Side-chain replacements in a nanobody directed at a Pseudoalteromonas HEPN domain-containing protein

Target, from a HEPN domain-containing protein of an unclassified Pseudoalteromonas: MKDEKYISLVCDCLLAFQMLEEGLKILIIGSYEIIAKSTPEEIDFKFDYGSIDDLALKMLIKKYIAVTSNNELIQALKSKDLTKWRNFFAHNAFHHELMKRNSKSQYTEHSYEDLMLVREKIHRLNNDLTKEVIKLRKVKDSI

Starting nanobody (VHH): DVQLQASGGGSVQAGGSLRLSCVASQNVLDFISMGWYRQVPGSQRERVALISDGGTNYAGSVEGRFTISRDNAKNSIYLQMNNLKPEDSAVYYCRALTSQQYWGQGTQVTVSS

This is the structural model for those sequences.
Amino acid sequence: MKDEKYISLVCDCLLAFQMLEEGLKILIIGSYEIIAKSTPEEIDFKFDYGSIDDLALKMLIKKYIAVTSNNELIQALKSKDLTKWRNFFAHNAFHHELMKRNSKSQYTEHSYEDLMLVREKIHRLNNDLTKEVIKLRKVKDSI
Amino acid sequence: DVQLQASGGGSVQAGGSLRLSCVASQNVLDFISMGWYRQVPGSQRERVALISDGGTNYAGSVEGRFTISRDNAKNSIYLQMNNLKPEDSAVYYCRALTSQQYWGQGTQVTVSS
């Protein structure tokens, strides 16, 4: 099936996951910077920013959960299937089209409506992370 | 592995009401969506109502008469069905979406004239 809407939806989801990963990186790094600035001079808190840039979504979630007190967001990020959806869009979303074009239909993965619901969930998470970035900047500015 | 247990079906006269329940084996907030589908013999399953973090959605034939709701503490969704019509007679299935879809065993609704 050559569906321009399907391709656009997959691309939107890929972008939304990329935004989610970048938002998590911003929050982790920003939290570590606040910790470093708030640490008594007797303690030398050091952090390698480069170690965050290469992390997969699962590890980014794990590191962010360790530094936030936003319980509602913690629960939303701990969804077992968030990483599976990210991997689906990164690796499998076009596989179905490729197999159909080669007369090999191994897969009927997900309906267009189901993928729209996934996009909605990712966008809600991105909005919540944006609110957290704003809060973090206010804290950083006050110290 | 998600398990869904649907209940609340039965027989009712036209104009009556029924309330369906579906209990999930895990926290319903972990799902992308949950919903109710129905099927009459010889036809495809059709979506009746859907609930997700973004709100609710209804098939046109049931809008205004059916209401889907979620009780997170009980890991449950419900379908309140009012002003029932004979064409609403079907087996009703609850469904949950994660990285895959899961289905309950269904509950029969029969509406007589």

The site was a largely helical surface mixing charged and hydrophobic side chains. In the starting nanobody, numbered sequentially like the target, Ile32 of CDR1 lay against target Leu117, Val118 and Lys121. In CDR2, Leu50 touched target Leu117, and the Asp53 backbone hydrogen-bonded to target Arg124. In CDR3, Arg95 and Leu97 met target Asp114, while Thr98 and Ser99 hydrogen-bonded to target Asp81. All structures and binding changes were computed, and none was checked by experiment.

Step 1 applied p.Ile32Trp and p.Ser99Thr to the starting nanobody, and predicted affinity fell sharply. Ile32 had occupied a hydrophobic patch, and Ser99 had contacted target Asp81 and Lys84. Both replacements added bulk, but the variant could not be placed reliably, leaving the cause unclear.

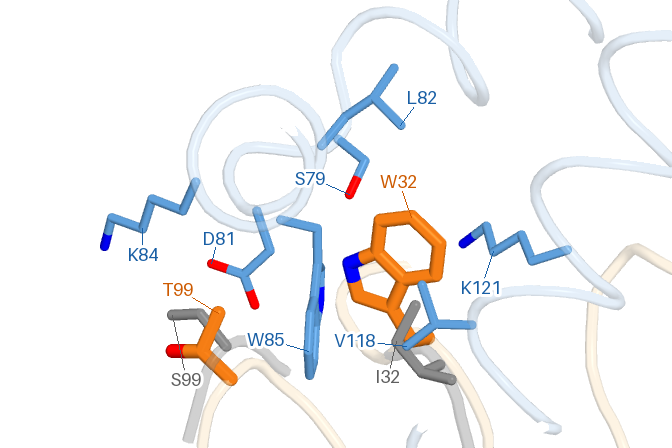
Replacements p.Ile32Trp and p.Ser99Thr, with old side chains gray, new ones orange and target residues, including Asp81, Trp85 and Val118, blue. Here and below, any dashes link polar atoms that lie close in one sampled model; a bond that most other predictions lack is treated as absent in the text.

Step 2, p.Asp53Asn with p.Leu97Pro, gave a much poorer predicted binder than the start. No dependable pose emerged. Proline may have distorted CDR3 where Leu97 had met target Asp114, or the lost charge near target Arg124 may have mattered.

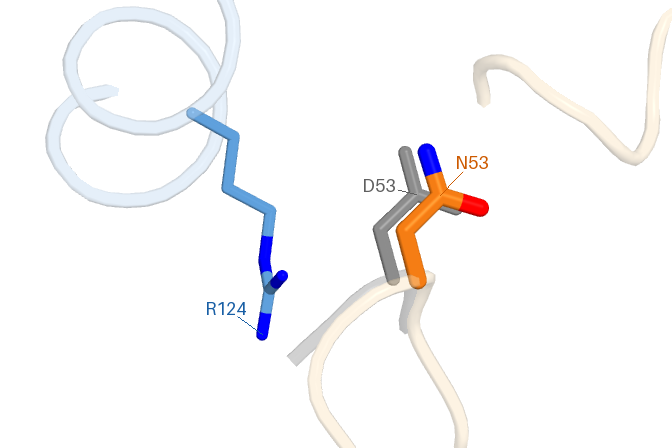
Replacement p.Asp53Asn near target Arg124, overlaid on the earlier pose.

Step 3 combined p.Asp30Gly with p.Ile32Trp, and the modelled interaction got stronger, making this the running best. Trp32 kept contact with target Val118 and Lys121, reached Ser79, Leu82, Trp85 and Ile122, and hydrogen-bonded to the Lys80 backbone, as suits a broad ring carrying a donor. Asp30 had only grazed target Ser79, whereas Gly30 bonded backbone to backbone with target Lys80. Binder Gln26 and Phe31 also engaged that lysine, although Asp53 lost its bond to target Arg124. Given step 1, glycine's flexibility may have helped to seat the tryptophan.

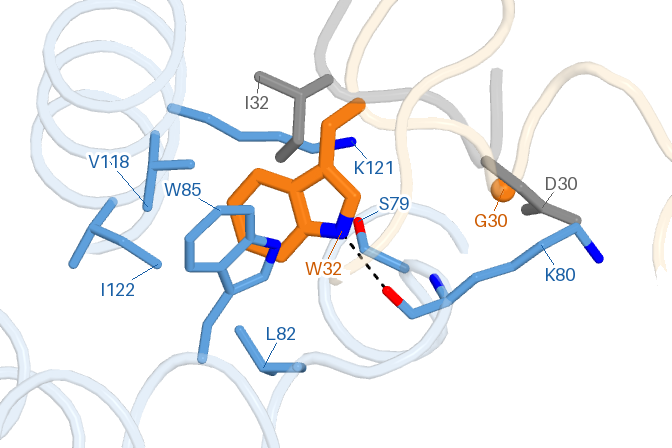
Replacements p.Ile32Trp and p.Asp30Gly with target Lys80, Leu82, Trp85 and Ile122.

In step 4, p.Leu50Phe and p.Arg95Lys were together predicted to be very harmful. Phe50 still touched target Leu117, and Lys95 preserved the salt bridge to target Asp114. Binder Gln26 lost its packing against target Lys80, but hydrogen bonds appeared to target Glu109 and His110, so the contacts did not explain the large decline.

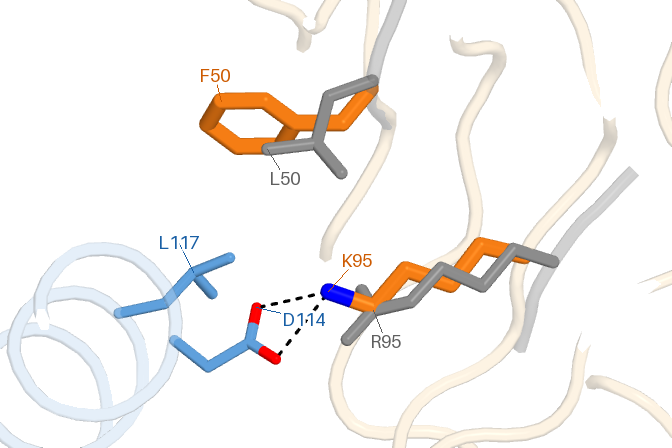
Replacements p.Arg95Lys and p.Leu50Phe with target Asp114 and Leu117.

Step 5 introduced p.Trp32Phe and p.Thr98Ser, and the modelled interaction became much weaker. Phe32 lost target Ser79, Leu82 and Ile122 and the bond to the Lys80 backbone. Ser98 kept its hydrogen bonds but, lacking threonine's methyl group, no longer rested against target Lys80 and Asp81. Binder Gly30 and Phe31 also released that lysine, and gains elsewhere apparently did not compensate.

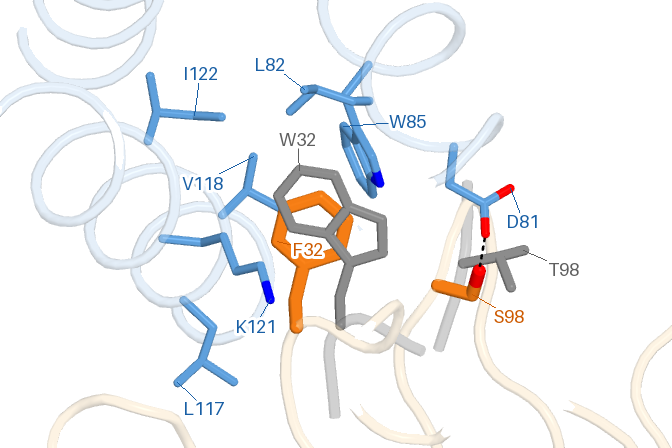
Replacements p.Trp32Phe and p.Thr98Ser with target Asp81, Trp85 and Val118.

With p.Arg95Ser and p.Ser99Thr in step 6, the nanobody was far less likely to bind, by the model. Its placement was uncertain. Serine, short and neutral, could not reproduce the salt bridge from Arg95 to target Asp114, a plausible cause.

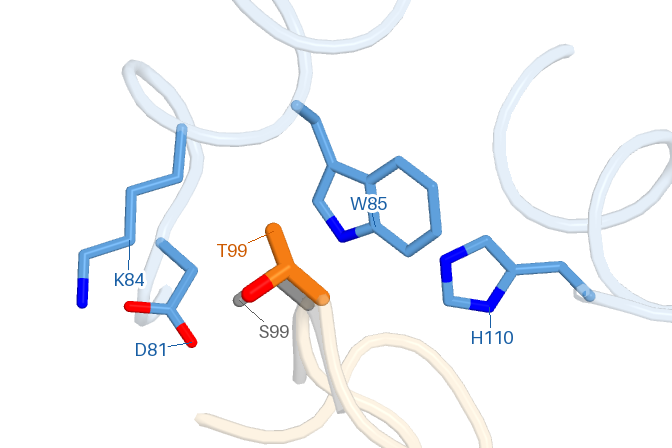
Replacement p.Ser99Thr with target Asp81, Lys84, Trp85 and His110.

Step 7 paired p.Ser33Leu with p.Asp53Gly, and predicted affinity fell steeply. In the running best, Ser33 skimmed target Leu117 and Asp53 formed a salt bridge with target Lys121. Crowding by leucine or loss of the charge could have been responsible, but no trustworthy complex was available to tell.

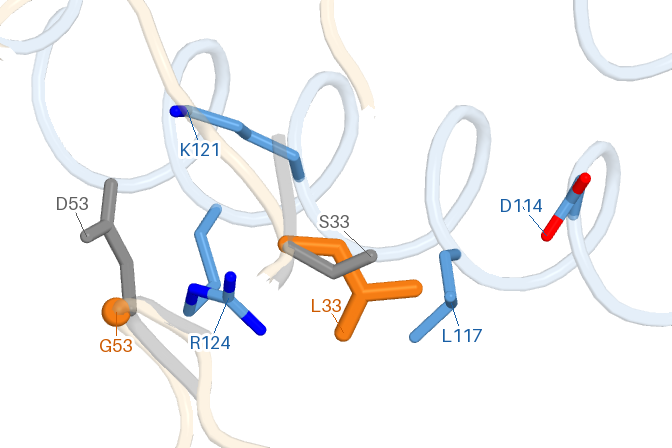
Replacements p.Asp53Gly and p.Ser33Leu near target Leu117 and Lys121, overlaid on the earlier pose.

Step 8, p.Trp32Leu with p.Thr98Ser, yielded a far poorer predicted binder. Leu32 reached only target Trp85, Val118 and Lys121, and Ser98 kept only its backbone bond to target Trp85. Binder Gln26 and Gly30 let go of target Lys80. As in step 5, smaller side chains seemed less able to hold that loop.

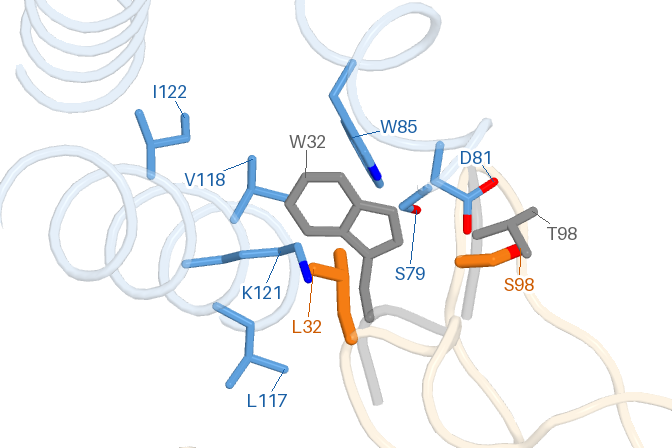
Replacements p.Trp32Leu and p.Thr98Ser with target Asp81, Trp85 and Lys121.

In step 9, p.Ser33Gly and p.Thr98Ser greatly weakened the modelled interaction. The binding geometry was unresolved. Glycine may have loosened the backbone beside binder Trp32, while serine may again have forfeited the packing against target Lys80 and Asp81.

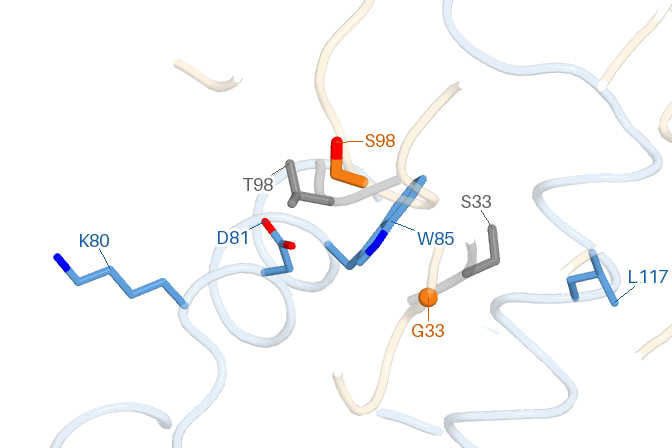
Replacements p.Thr98Ser and p.Ser33Gly with target Lys80, Asp81 and Leu117.

Step 10 brought p.Ser33Leu and p.Thr98Ile, a pair predicted to be severely harmful. No convincing pose was found. Isoleucine lacks the hydroxyl with which Thr98 had bonded to target Asp81, and leucine may have been too large beside target Leu117.

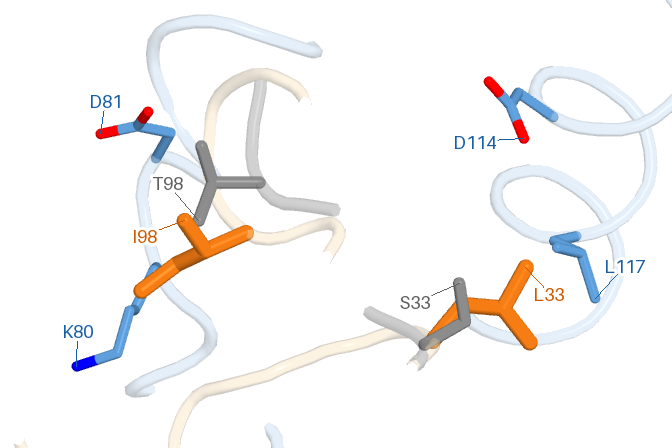
Replacements p.Thr98Ile and p.Ser33Leu near target Asp81 and Leu117, overlaid on the earlier pose.

After p.Asp53Ser and p.Gly54Ala in step 11, binding was much less likely, by the model. Gly54 had made only glancing contact with target Arg124, so loss of the salt bridge from Asp53 to target Lys121 was the readier explanation, though the new contacts could not be established.

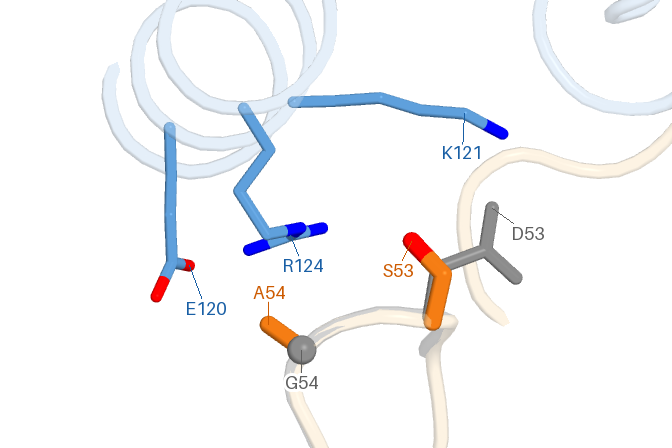
Replacements p.Asp53Ser and p.Gly54Ala near target Glu120, Lys121 and Arg124, overlaid on the earlier pose.

Step 12 introduced p.Ser52Leu and p.Ser99Thr, and predicted affinity rose, so both were carried forward. Leu52 settled against target Leu117, a hydrophobic partner that serine had scarcely reached. Thr99 retained serine's contacts with target Asp81 and Lys84 and added Trp85. The binder's Asn27 backbone gained a bond to target Lys80, while Gln26 lost its packing there and Thr98 its bond to target Trp85. Thr99, also present in steps 1 and 6, was therefore acceptable in this setting.

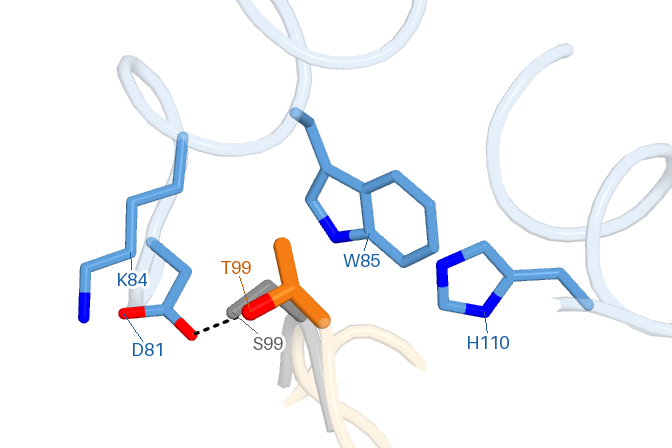
Replacement p.Ser99Thr with target Asp81, Lys84, Trp85 and His110.

Step 13, p.Met34Leu with p.Gly54Ser, produced a better predicted binder that became the running best. Ser54 hydrogen-bonded to target Glu120 and lay against Arg124, which glycine had only brushed. Binder Asn27 and Leu29 each gained a bond to target Lys80. Neither Met34 nor Leu34 touched the target consistently, so any contribution there was probably indirect.

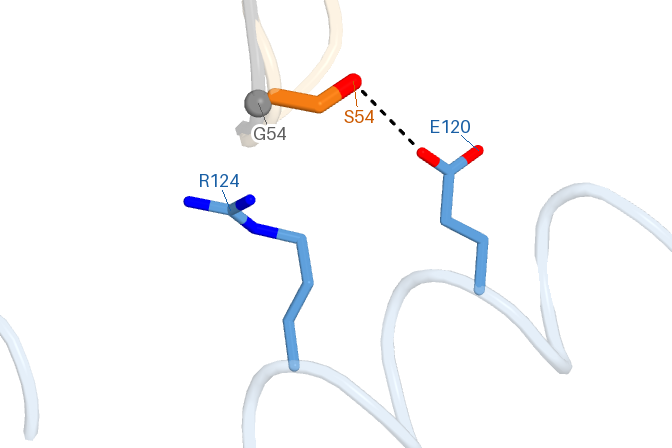
Replacement p.Gly54Ser with target Glu120 and Arg124.

In step 14, p.Phe31Ala and p.Asp53Asn made the modelled interaction far weaker. The variant had no reliable pose. Alanine removed the ring that had rested on target Lys80, and asparagine removed the charge paired with target Lys121; either loss could have mattered.

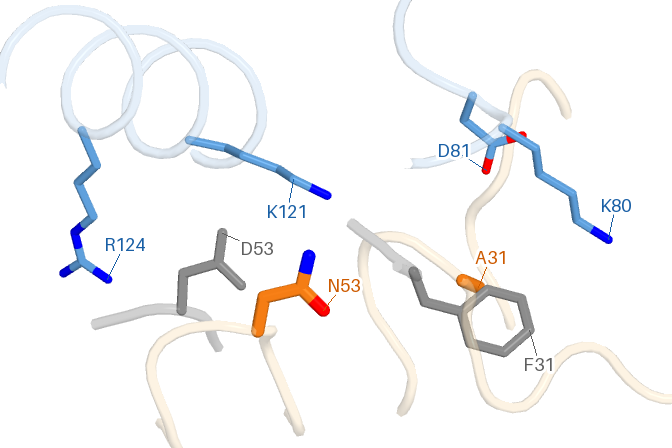
Replacements p.Asp53Asn and p.Phe31Ala with target Lys80 and Lys121.

Step 15 combined p.Leu29Tyr with p.Leu97Tyr, and predicted affinity fell. Tyr97 kept target Asp114 and added Trp85 and His110, hydrogen-bonding to the latter. Tyr29 still touched target Gln75, but it and binder Gln26 and Asn27 lost their hydrogen bonds to target Lys80. The CDR1 losses may have outweighed the CDR3 gains.

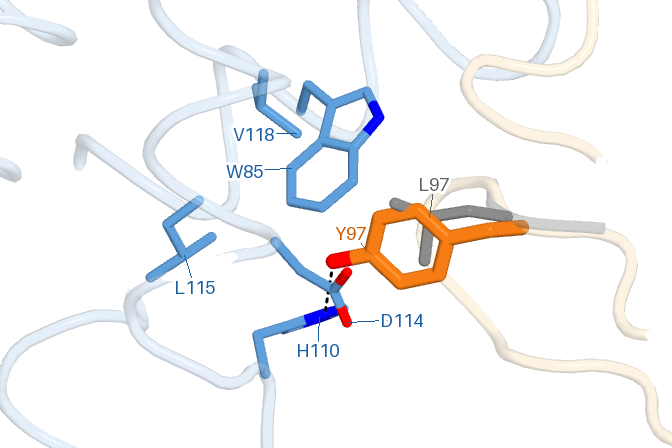
Replacement p.Leu97Tyr with target Trp85, His110 and Asp114.

Step 16 restored two starting residues through p.Gly30Asp and p.Thr99Ser, which was predicted to be strongly harmful. Asp30 kept the backbone bond to target Lys80 and added a bond to Gln75, but binder Gln26 and Asn27 lost theirs to that lysine. Ser99 gave up target Trp85, although binder Leu97 and Thr98 gained contact with it. As in step 1, Asp30 alongside Trp32 fared badly, though position 30 was never changed alone.

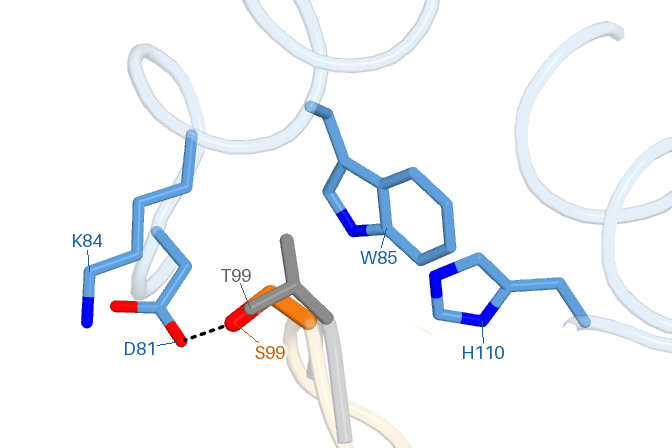
Replacement p.Thr99Ser with target Asp81, Lys84, Trp85 and His110.

The best design overall came from step 13 and was a far better predicted binder than the start, with a confidently modelled interface. It carried p.Asp30Gly, p.Ile32Trp, p.Met34Leu, p.Ser52Leu, p.Gly54Ser and p.Ser99Thr.

Final nanobody: DVQLQASGGGSVQAGGSLRLSCVASQNVLGFWSLGWYRQVPGSQRERVALILDSGTNYAGSVEGRFTISRDNAKNSIYLQMNNLKPEDSAVYYCRALTTQQYWGQGTQVTVSS

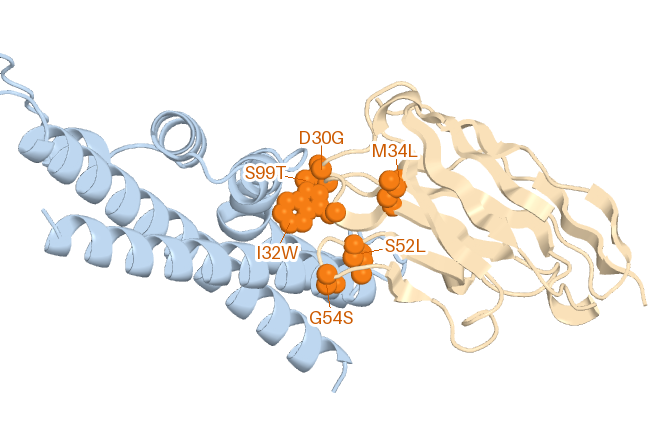
The final complex, with the target pale blue, the nanobody pale orange and side chains differing from the start as orange spheres.

The predictions favored a binder with tryptophan at 32, spanning the hydrophobic patch around target Leu82, Trp85, Val118 and Ile122, and with Gly30 and Phe31 in a CDR1 that held target Lys80. They favored aspartate at 53 opposite target Lys121, arginine at 95 opposite target Asp114, and threonines at 98 and 99, offering both hydrogen bonds and packing around target Asp81. Leucine at 52 suited target Leu117, and a small hydroxyl side chain at 54 suited target Glu120. Because replacements came in pairs, these individual preferences remained inferences. The predictions argued against shrinking binder residues 31, 32 or 98, neutralizing 53, replacing Ser33 or Arg95, and gaining contacts elsewhere at the expense of target Lys80.